User: I have a nanobody and its bacterial target, the TipAS antibiotic-recognition domain-containing protein, and I'd like to go through some substitutions in the binder one by one.
Target sequence: MTLLLSATPEYLQQCRDAQAREQAASLIATNQWAHVDKAQAHHDFQRLYGELAPLIGYSEPSSPAVQQLMARHYAIASRFYPASRQAYVGTALFYAENADMKAFHDAYHPRLVEFLGEAMFVYAHSEL
Starting nanobody: QVQLQESGGGLVQAGGSLRLSCATSTHTLSQYTMAWFRQAPGKEREFVAVLSGFGDSTDYANSVKNRFTISRDNAKNTVYLQMNSLKPEDTAVYYCAAMFFFFLGRKPAQYANWGQGTQVTVSS

In silico complex, binder last:
Amino acid sequence: MTLLLSATPEYLQQCRDAQAREQAASLIATNQWAHVDKAQAHHDFQRLYGELAPLIGYSEPSSPAVQQLMARHYAIASRFYPASRQAYVGTALFYAENADMKAFHDAYHPRLVEFLGEAMFVYAHSEL
Amino acid sequence: QVQLQESGGGLVQAGGSLRLSCATSTHTLSQYTMAWFRQAPGKEREFVAVLSGFGDSTDYANSVKNRFTISRDNAKNTVYLQMNSLKPEDTAVYYCAAMFFFFLGRKPAQYANWGQGTQVTVSS
Repeated sequence: MTLLLSATPEYLQQCRDAQAREQAASLIATNQWAHVDKAQAHHDFQRLYGELAPLIGYSEPSSPAVQQLMARHYAIASRFYPASRQAYVGTALFYAENADMKAFHDAYHPRLVEFLGEAMFVYAHSEL
Repeated sequence: QVQLQESGGGLVQAGGSLRLSCATSTHTLSQYTMAWFRQAPGKEREFVAVLSGFGDSTDYANSVKNRFTISRDNAKNTVYLQMNSLKPEDTAVYYCAAMFFFFLGRKPAQYANWGQGTQVTVSS
């Protein structure tokens, strides 16, 4: 999490707050994401993480191949709500800081959360 | 973080039915993906059924499709596994597992919260 580690604690807290606020608003507005096929979203994330895991240790988070995967990650996440720049970074922090999210992602690769978080940070600041 | 306690296991004849319960410590069960896994002697823990957080999407192992049903009662903070048409190969220790959010994890490593297990024995 090199880029995330170089961000100020104040910025990272703004990202956590944005993620919490935007997720909560979305859950209320959509009756707990009633419009989302969660089985399909899960399957799509699983396929993406299966494609991402082999690149860890071989490609940079900022590489075109990884950033194309981040565009897919953001598209899947956007089915739930279109996260702002800060909320998308906050989502990367949520994956790393929530024990269940970390355990879920670690099953694909032990460094997946770390690598994904860096890649999401790059995507957020280049595209959002 | 979530504490889980299975109950309802026992001995049943082939063709019979059994309902397992998983009591949870959370007040927000609807936000948790809940799953059942089972482990037969000498085998690895295998996926049985999962119910998503934030809704009611489910998935099942092929071996239990149309025989087993996962459900939850948010008011009682309890998850159930209804097992019908039981077969001797269903004999195992059954485990309840939980993770926060909506992912429909099918692998044991994806779950950080587990119960102690309940034994189900199906005699022929």
How does the starting design sit?

Model: It leans mostly on CDR3, with help from CDR2, against a largely helical face of the target. In CDR3, binder Phe101, Phe102 and Phe103 pack among target residues including Trp33, Phe45, Phe80, Phe94 and Met101. Binder Leu104 covers target Ala39 and His42, while binder Met99, Phe100 and Asn113 gather around target Asp100. Binder Gln110 reaches target Tyr108. From CDR2, binder Phe54 packs on target Leu27 and Trp33. The structures are modelled, and every effect on binding we discuss is a prediction drawn from them, not a measurement.

User: Start with CDR2. Is F54L likely to strengthen binding?

Model: No, it probably weakens it. Phe54 packs on target Leu27 and Trp33, and its backbone hydrogen-bonds to target Lys38. With Leu54 the model settles on no reliable placement, so the new contacts can't be read. A likely reason is the loss of the aromatic ring beside Trp33. The parent sequence keeps Phe54.

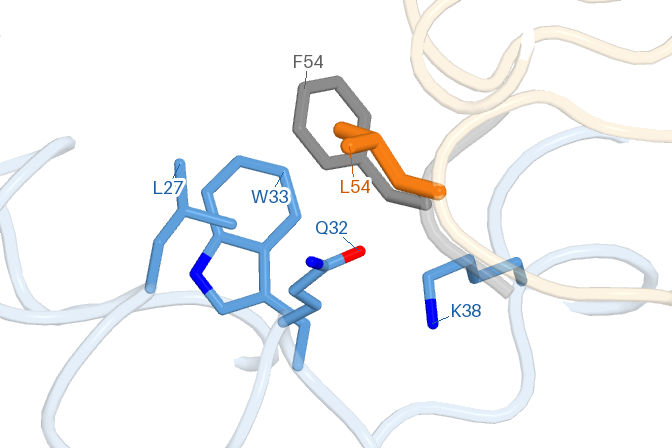
Close-up of F54L, with the old side chain in gray, the new one in orange and target Leu27, Gln32, Trp33 and Lys38 in blue. In every panel, a dashed line is a polar contact in that particular model; the text counts only contacts that most of the models share.

User: Now CDR3, where position 105 is a glycine. Assess whether G105R damages binding to the target.

Model: It does; predicted binding suffers. Gly105 only grazes target His42 and Phe104, so little contact is at stake in the original residue. The arginine version yields no dependable pose. Perhaps a long, charged side chain is hard to accommodate where glycine had almost no bulk. Gly105 stays.

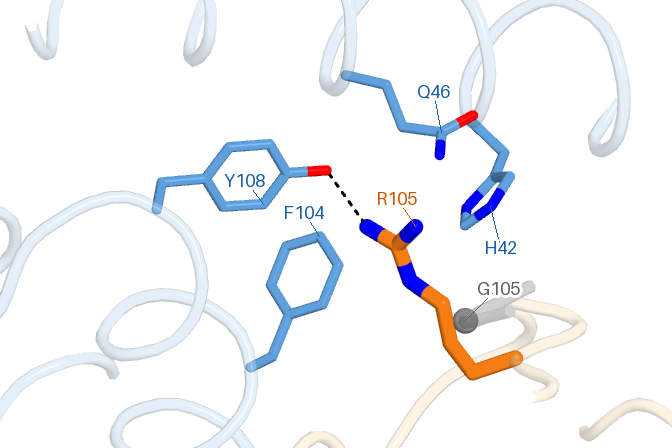
Close-up of G105R beside target His42, Gln46, Phe104 and Tyr108.

User: Claim: the N113L variant and the parent sequence bind the target about equally. True or false?

Model: False; the variant is predicted to bind worse. Asn113, late in CDR3, hydrogen-bonds to target Asp100. Leucine's side chain can't form a hydrogen bond, which probably accounts for the loss, though the variant's own contacts are too uncertain to describe. Asn113 is retained.

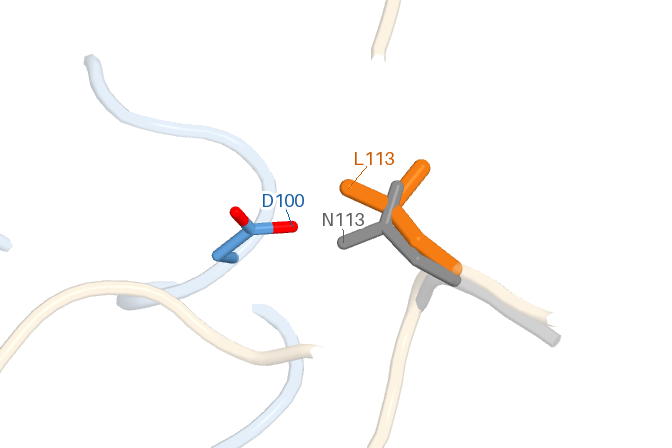
Close-up of N113L beside target Asp100.

User: Is it true, as my colleague thinks, that the M99H variant binds the target more poorly than the parent sequence?

Model: Yes, your colleague is right, as far as the prediction goes. Met99, early in CDR3, packs on target Asp100 and Phe104. Histidine is more polar and may suit the Phe104 side of that contact less well, but its placement isn't modelled with confidence. The parent sequence is unchanged.

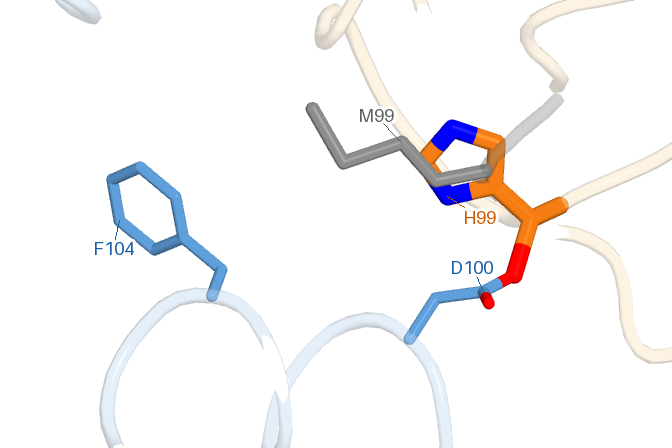
Close-up of M99H beside target Asp100 and Phe104.

User: Next door in CDR3, is F100N likely to strengthen binding?

Model: Yes, likely; the predicted gain is plain. Phe100 packs on target Phe94 and Asp100, and its backbone hydrogen-bonds to Asp100. Asn100 gives up Phe94 but keeps both the backbone bond and the packing on Asp100. A polar side chain probably suits that charged neighbor better than a phenyl ring does. F100N is carried forward into the parent sequence.

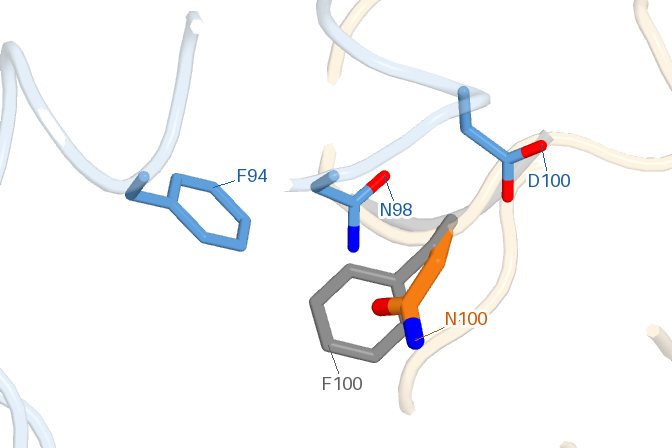
Close-up of F100N beside target Phe94, Asn98 and Asp100.

User: Back in CDR2, assess whether G55E damages binding to the target.

Model: It does; binding is predicted to suffer badly. Gly55 makes only a glancing contact with target Lys38. Glutamate might be expected to welcome that positive charge, yet the model finds no trustworthy pose for it. The contacts don't explain so large a loss. Gly55 remains.

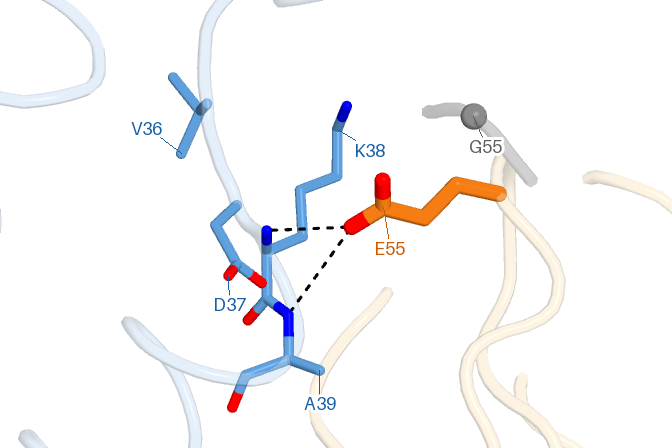
Close-up of G55E beside target Val36, Asp37, Lys38 and Ala39.

User: Claim: the F54Y variant and the parent sequence bind the target about equally. True or false?

Model: False; the variant is predicted to bind better. Phe54 and Tyr54 show the same contacts: packing on target Leu27 and Trp33, plus the backbone hydrogen bond to target Lys38. The aromatic ring is preserved and a hydroxyl is added, but no new contact shows what the hydroxyl contributes, so the gain goes unexplained. F54Y joins F100N in the parent sequence.

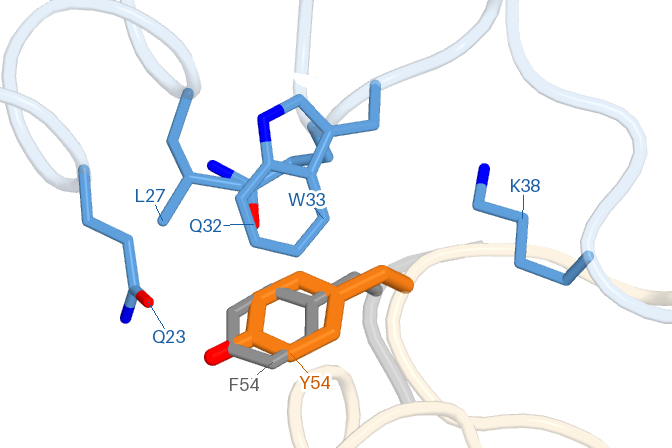
Close-up of F54Y beside target Gln23, Leu27, Gln32, Trp33 and Lys38.

User: My colleague thinks that the S57V variant, also in CDR2, binds the target more poorly than the parent sequence. Is that true?

Model: Yes, your colleague is right, and the predicted loss is large. Ser57 lightly touches target Lys38 and Ala39; Val57 keeps only the light touch on Lys38. Elsewhere, binder Gln110 stops packing on target Ala107. Swapping a polar side chain for a greasy one near a lysine may not help, but these small changes don't account for the size of the drop. Ser57 stays.

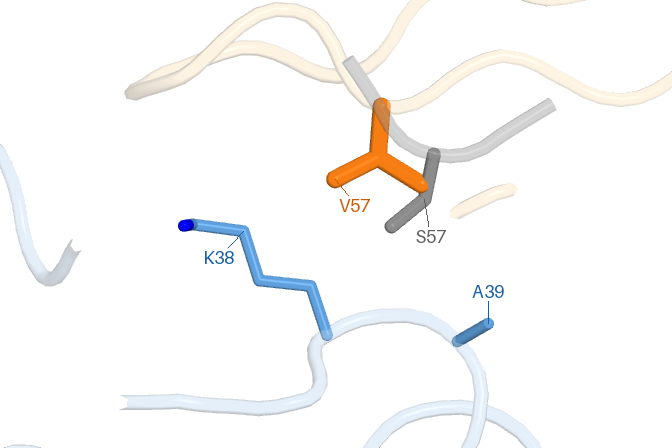
Close-up of S57V beside target Lys38 and Ala39.

User: At the start of CDR3, is A98Y likely to strengthen binding?

Model: No, it probably weakens it. Ala98 brushes target Asp100, and the much larger Tyr98 does no more than that. Meanwhile, neighboring binder Met99 loses its packing on target Met101. The added bulk seems to earn nothing itself and may disturb its neighbor. Ala98 is kept.

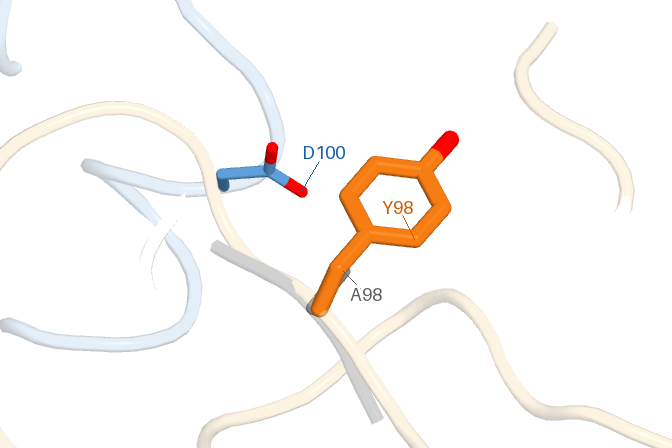
Close-up of A98Y beside target Asp100.

User: Now the phenylalanine run in CDR3. Assess whether F101L damages binding to the target.

Model: It does; predicted binding suffers heavily. Phe101 packs on target Trp33, Phe94 and Met101. Leucine is still hydrophobic, but it is smaller and has no ring to set against the two aromatic residues, which is a plausible reason for the loss. No firm pose emerges for Leu101, so the parent sequence keeps Phe101.

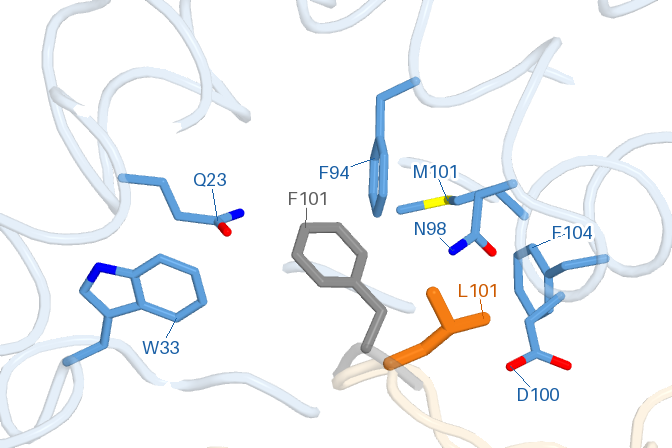
Close-up of F101L beside target Gln23, Trp33, Phe94, Asn98, Asp100, Met101 and Phe104.

User: Claim: the F102W variant and the parent sequence bind the target about equally. True or false?

Model: False; the variant is predicted to bind far better. Phe102 packs on target Lys38, Phe45 and Phe80. Trp102 keeps all three and adds Trp33, Ala41 and His42. Binder Gln110 also shifts, gaining a hydrogen bond to target Tyr108 while losing its packing on Ala107. The larger aromatic surface of tryptophan probably drives the gain. F102W enters the parent sequence.

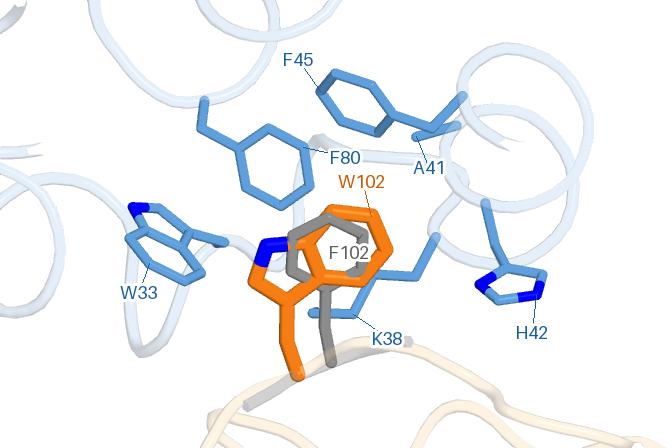
Close-up of F102W beside target Trp33, Lys38, Ala41, His42, Phe45 and Phe80.

User: At that same position, my colleague thinks that the W102Q variant binds the target more poorly than the parent sequence. Do you agree?

Model: Yes, your colleague is right; the prediction is far worse. Trp102 packs on target Trp33, Lys38, Ala41, His42, Phe45 and Phe80. Glutamine is polar and has no ring, so it likely can't replace that broad hydrophobic contact, and its pose is unresolved. Trp102 stays.

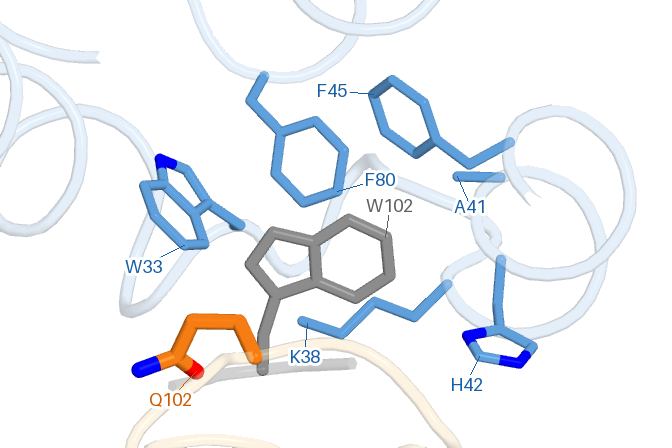
Close-up of W102Q, with the variant laid onto the earlier design's pose, beside target Trp33, Lys38, Ala41, His42, Phe45 and Phe80.

User: Moving to CDR3 position 104, is L104S likely to strengthen binding?

Model: No, it probably weakens it, and by a large margin. Leu104 packs on target Lys38, Ala39 and His42, with a backbone hydrogen bond to His42. Ser104 retains that bond but loses all the packing. The small polar side chain presumably leaves the surface poorly covered, and the backbone bond alone doesn't compensate. Leu104 remains.

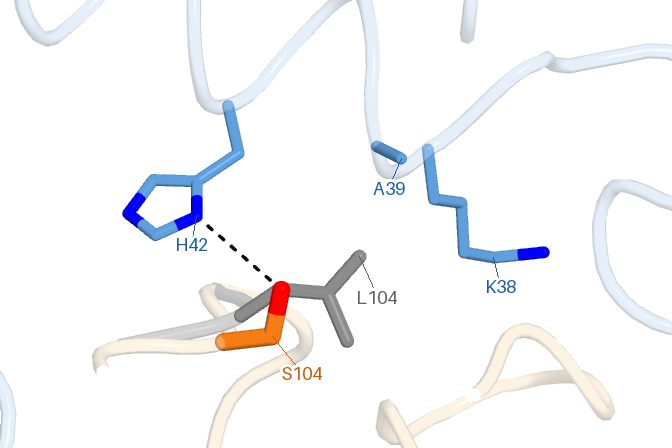
Close-up of L104S beside target Lys38, Ala39 and His42.

User: Position 54 again: assess whether Y54I damages binding to the target.

Model: It does; predicted binding suffers severely. Tyr54 packs on target Leu27 and Trp33 and makes its backbone hydrogen bond to target Lys38. Isoleucine is hydrophobic but not aromatic, and, as with leucine here, the model offers no secure placement. Loss of the ring is again the likeliest reason. Tyr54 is kept.

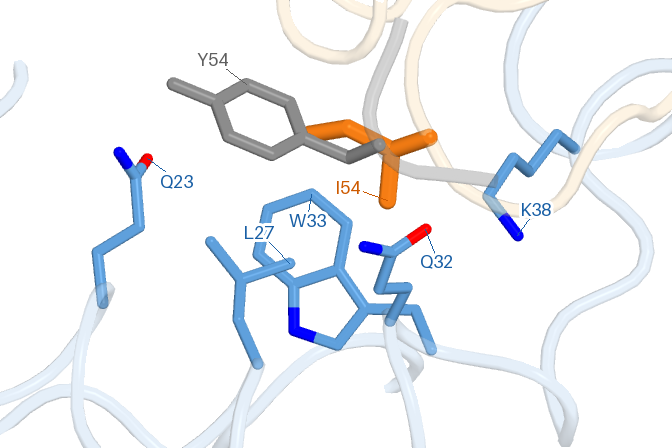
Close-up of Y54I beside target Gln23, Leu27, Gln32, Trp33 and Lys38.

User: Claim: the L104R variant and the parent sequence bind the target about equally. True or false?

Model: False; the variant is predicted to bind far worse. Leu104 lies against target Lys38, Ala39 and His42. Arginine brings a positive charge close to the positive Lys38, a probable source of repulsion, though the modelled pose is too unsure to confirm it. The parent sequence keeps Leu104.

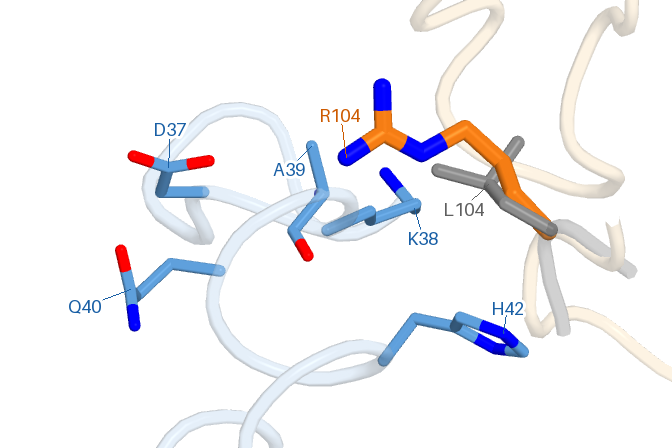
Close-up of L104R, with the variant laid onto the earlier design's pose, beside target Asp37, Lys38, Ala39, Gln40 and His42.

User: My colleague also thinks that the L104F variant binds the target more poorly than the parent sequence. Is that so?

Model: Yes, your colleague is right: binding is predicted to be weaker. Phe104 still packs on target Ala39 and His42 and keeps the backbone hydrogen bond to His42, but it loses Lys38. Binder Phe103 gains packing on target Tyr95, which evidently doesn't make up the difference. The larger ring may simply fit less well than leucine. Leu104 stays.

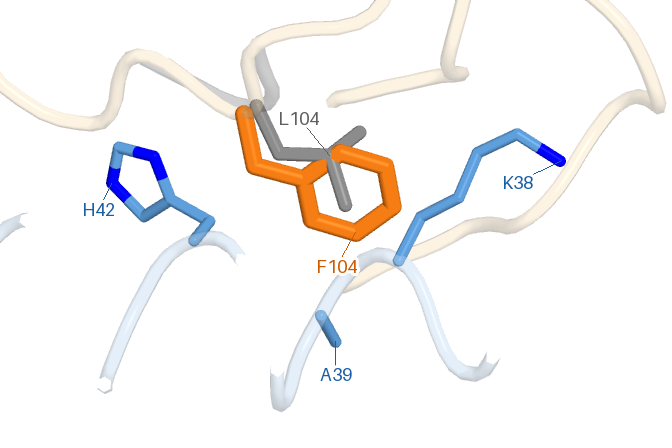
Close-up of L104F beside target Lys38, Ala39 and His42.

User: Is L104N likely to strengthen binding?

Model: No, it probably weakens it, again by a lot. Leucine's packing on target Lys38, Ala39 and His42 is hydrophobic in character, and asparagine, though similar in size, is polar. That mismatch is the likely problem, although Asn104 has no well-defined pose to inspect. Leu104 is retained.

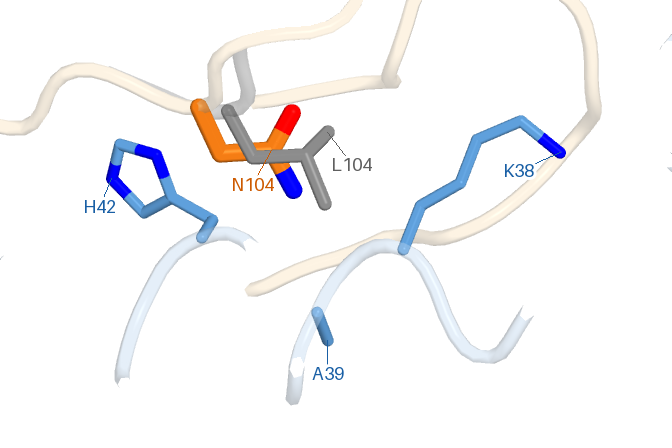
Close-up of L104N beside target Lys38, Ala39 and His42.

User: Further along CDR3, assess whether A109M damages binding to the target.

Model: It doesn't; predicted binding is stable. Ala109 lightly touches target Ala103 and Ala107, whereas Met109 packs properly on Ala107. Binder Gln110 also packs on Ala107 now, but gives up its hydrogen bond to target Tyr108. Gains and losses may roughly cancel. With no clear advantage, A109M isn't carried forward.

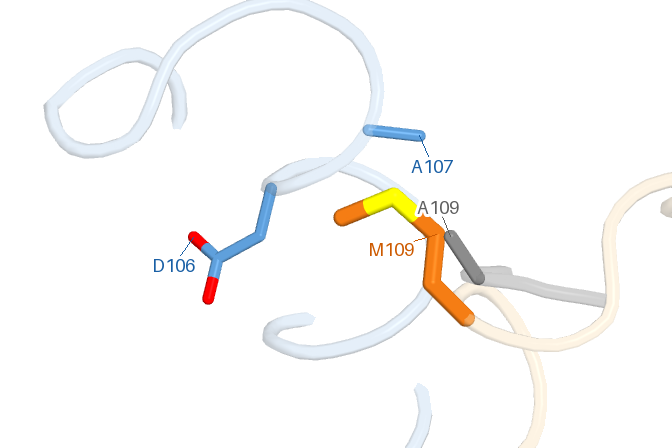
Close-up of A109M beside target Asp106 and Ala107.

User: Which design stands at the end?

Model: The one combining F100N, F54Y and F102W, predicted to bind far better than the starting design.
Final nanobody: QVQLQESGGGLVQAGGSLRLSCATSTHTLSQYTMAWFRQAPGKEREFVAVLSGYGDSTDYANSVKNRFTISRDNAKNTVYLQMNSLKPEDTAVYYCAAMNFWFLGRKPAQYANWGQGTQVTVSS

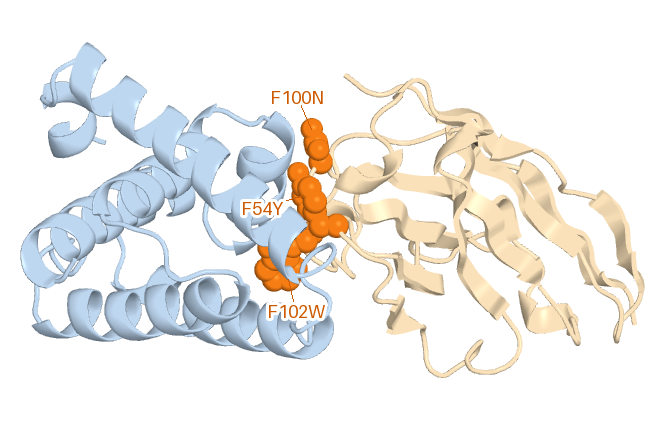
The whole final complex, with the target in pale blue, the binder in pale orange and the side chains that differ from the start as orange spheres.

User: So what does this target want from a binder?

Model: The predictions favor a broad aromatic and hydrophobic CDR3 surface, with polar groups near target Asp100. Binder position 102 matters greatly: tryptophan beats phenylalanine among target Trp33, Phe45 and Phe80, and glutamine fails. Position 101 favors phenylalanine over leucine. Position 54 wants an aromatic ring, tyrosine ahead of phenylalanine, with leucine and isoleucine both poorer.

Position 104 favors leucine against target Lys38, Ala39 and His42; serine, asparagine and arginine cost much, phenylalanine less. Around Asp100, asparagine is favored at positions 100 and 113, but polarity isn't a blanket rule, since methionine outdoes histidine at 99.

Avoid enlarging Ala98, Gly55 or Gly105, or replacing Ser57 with valine, though each rests on a single trial and the contacts explain little of the losses at 55 and 57. Position 109 appears tolerant, at least of methionine. Whether any of these designs really binds remains unknown.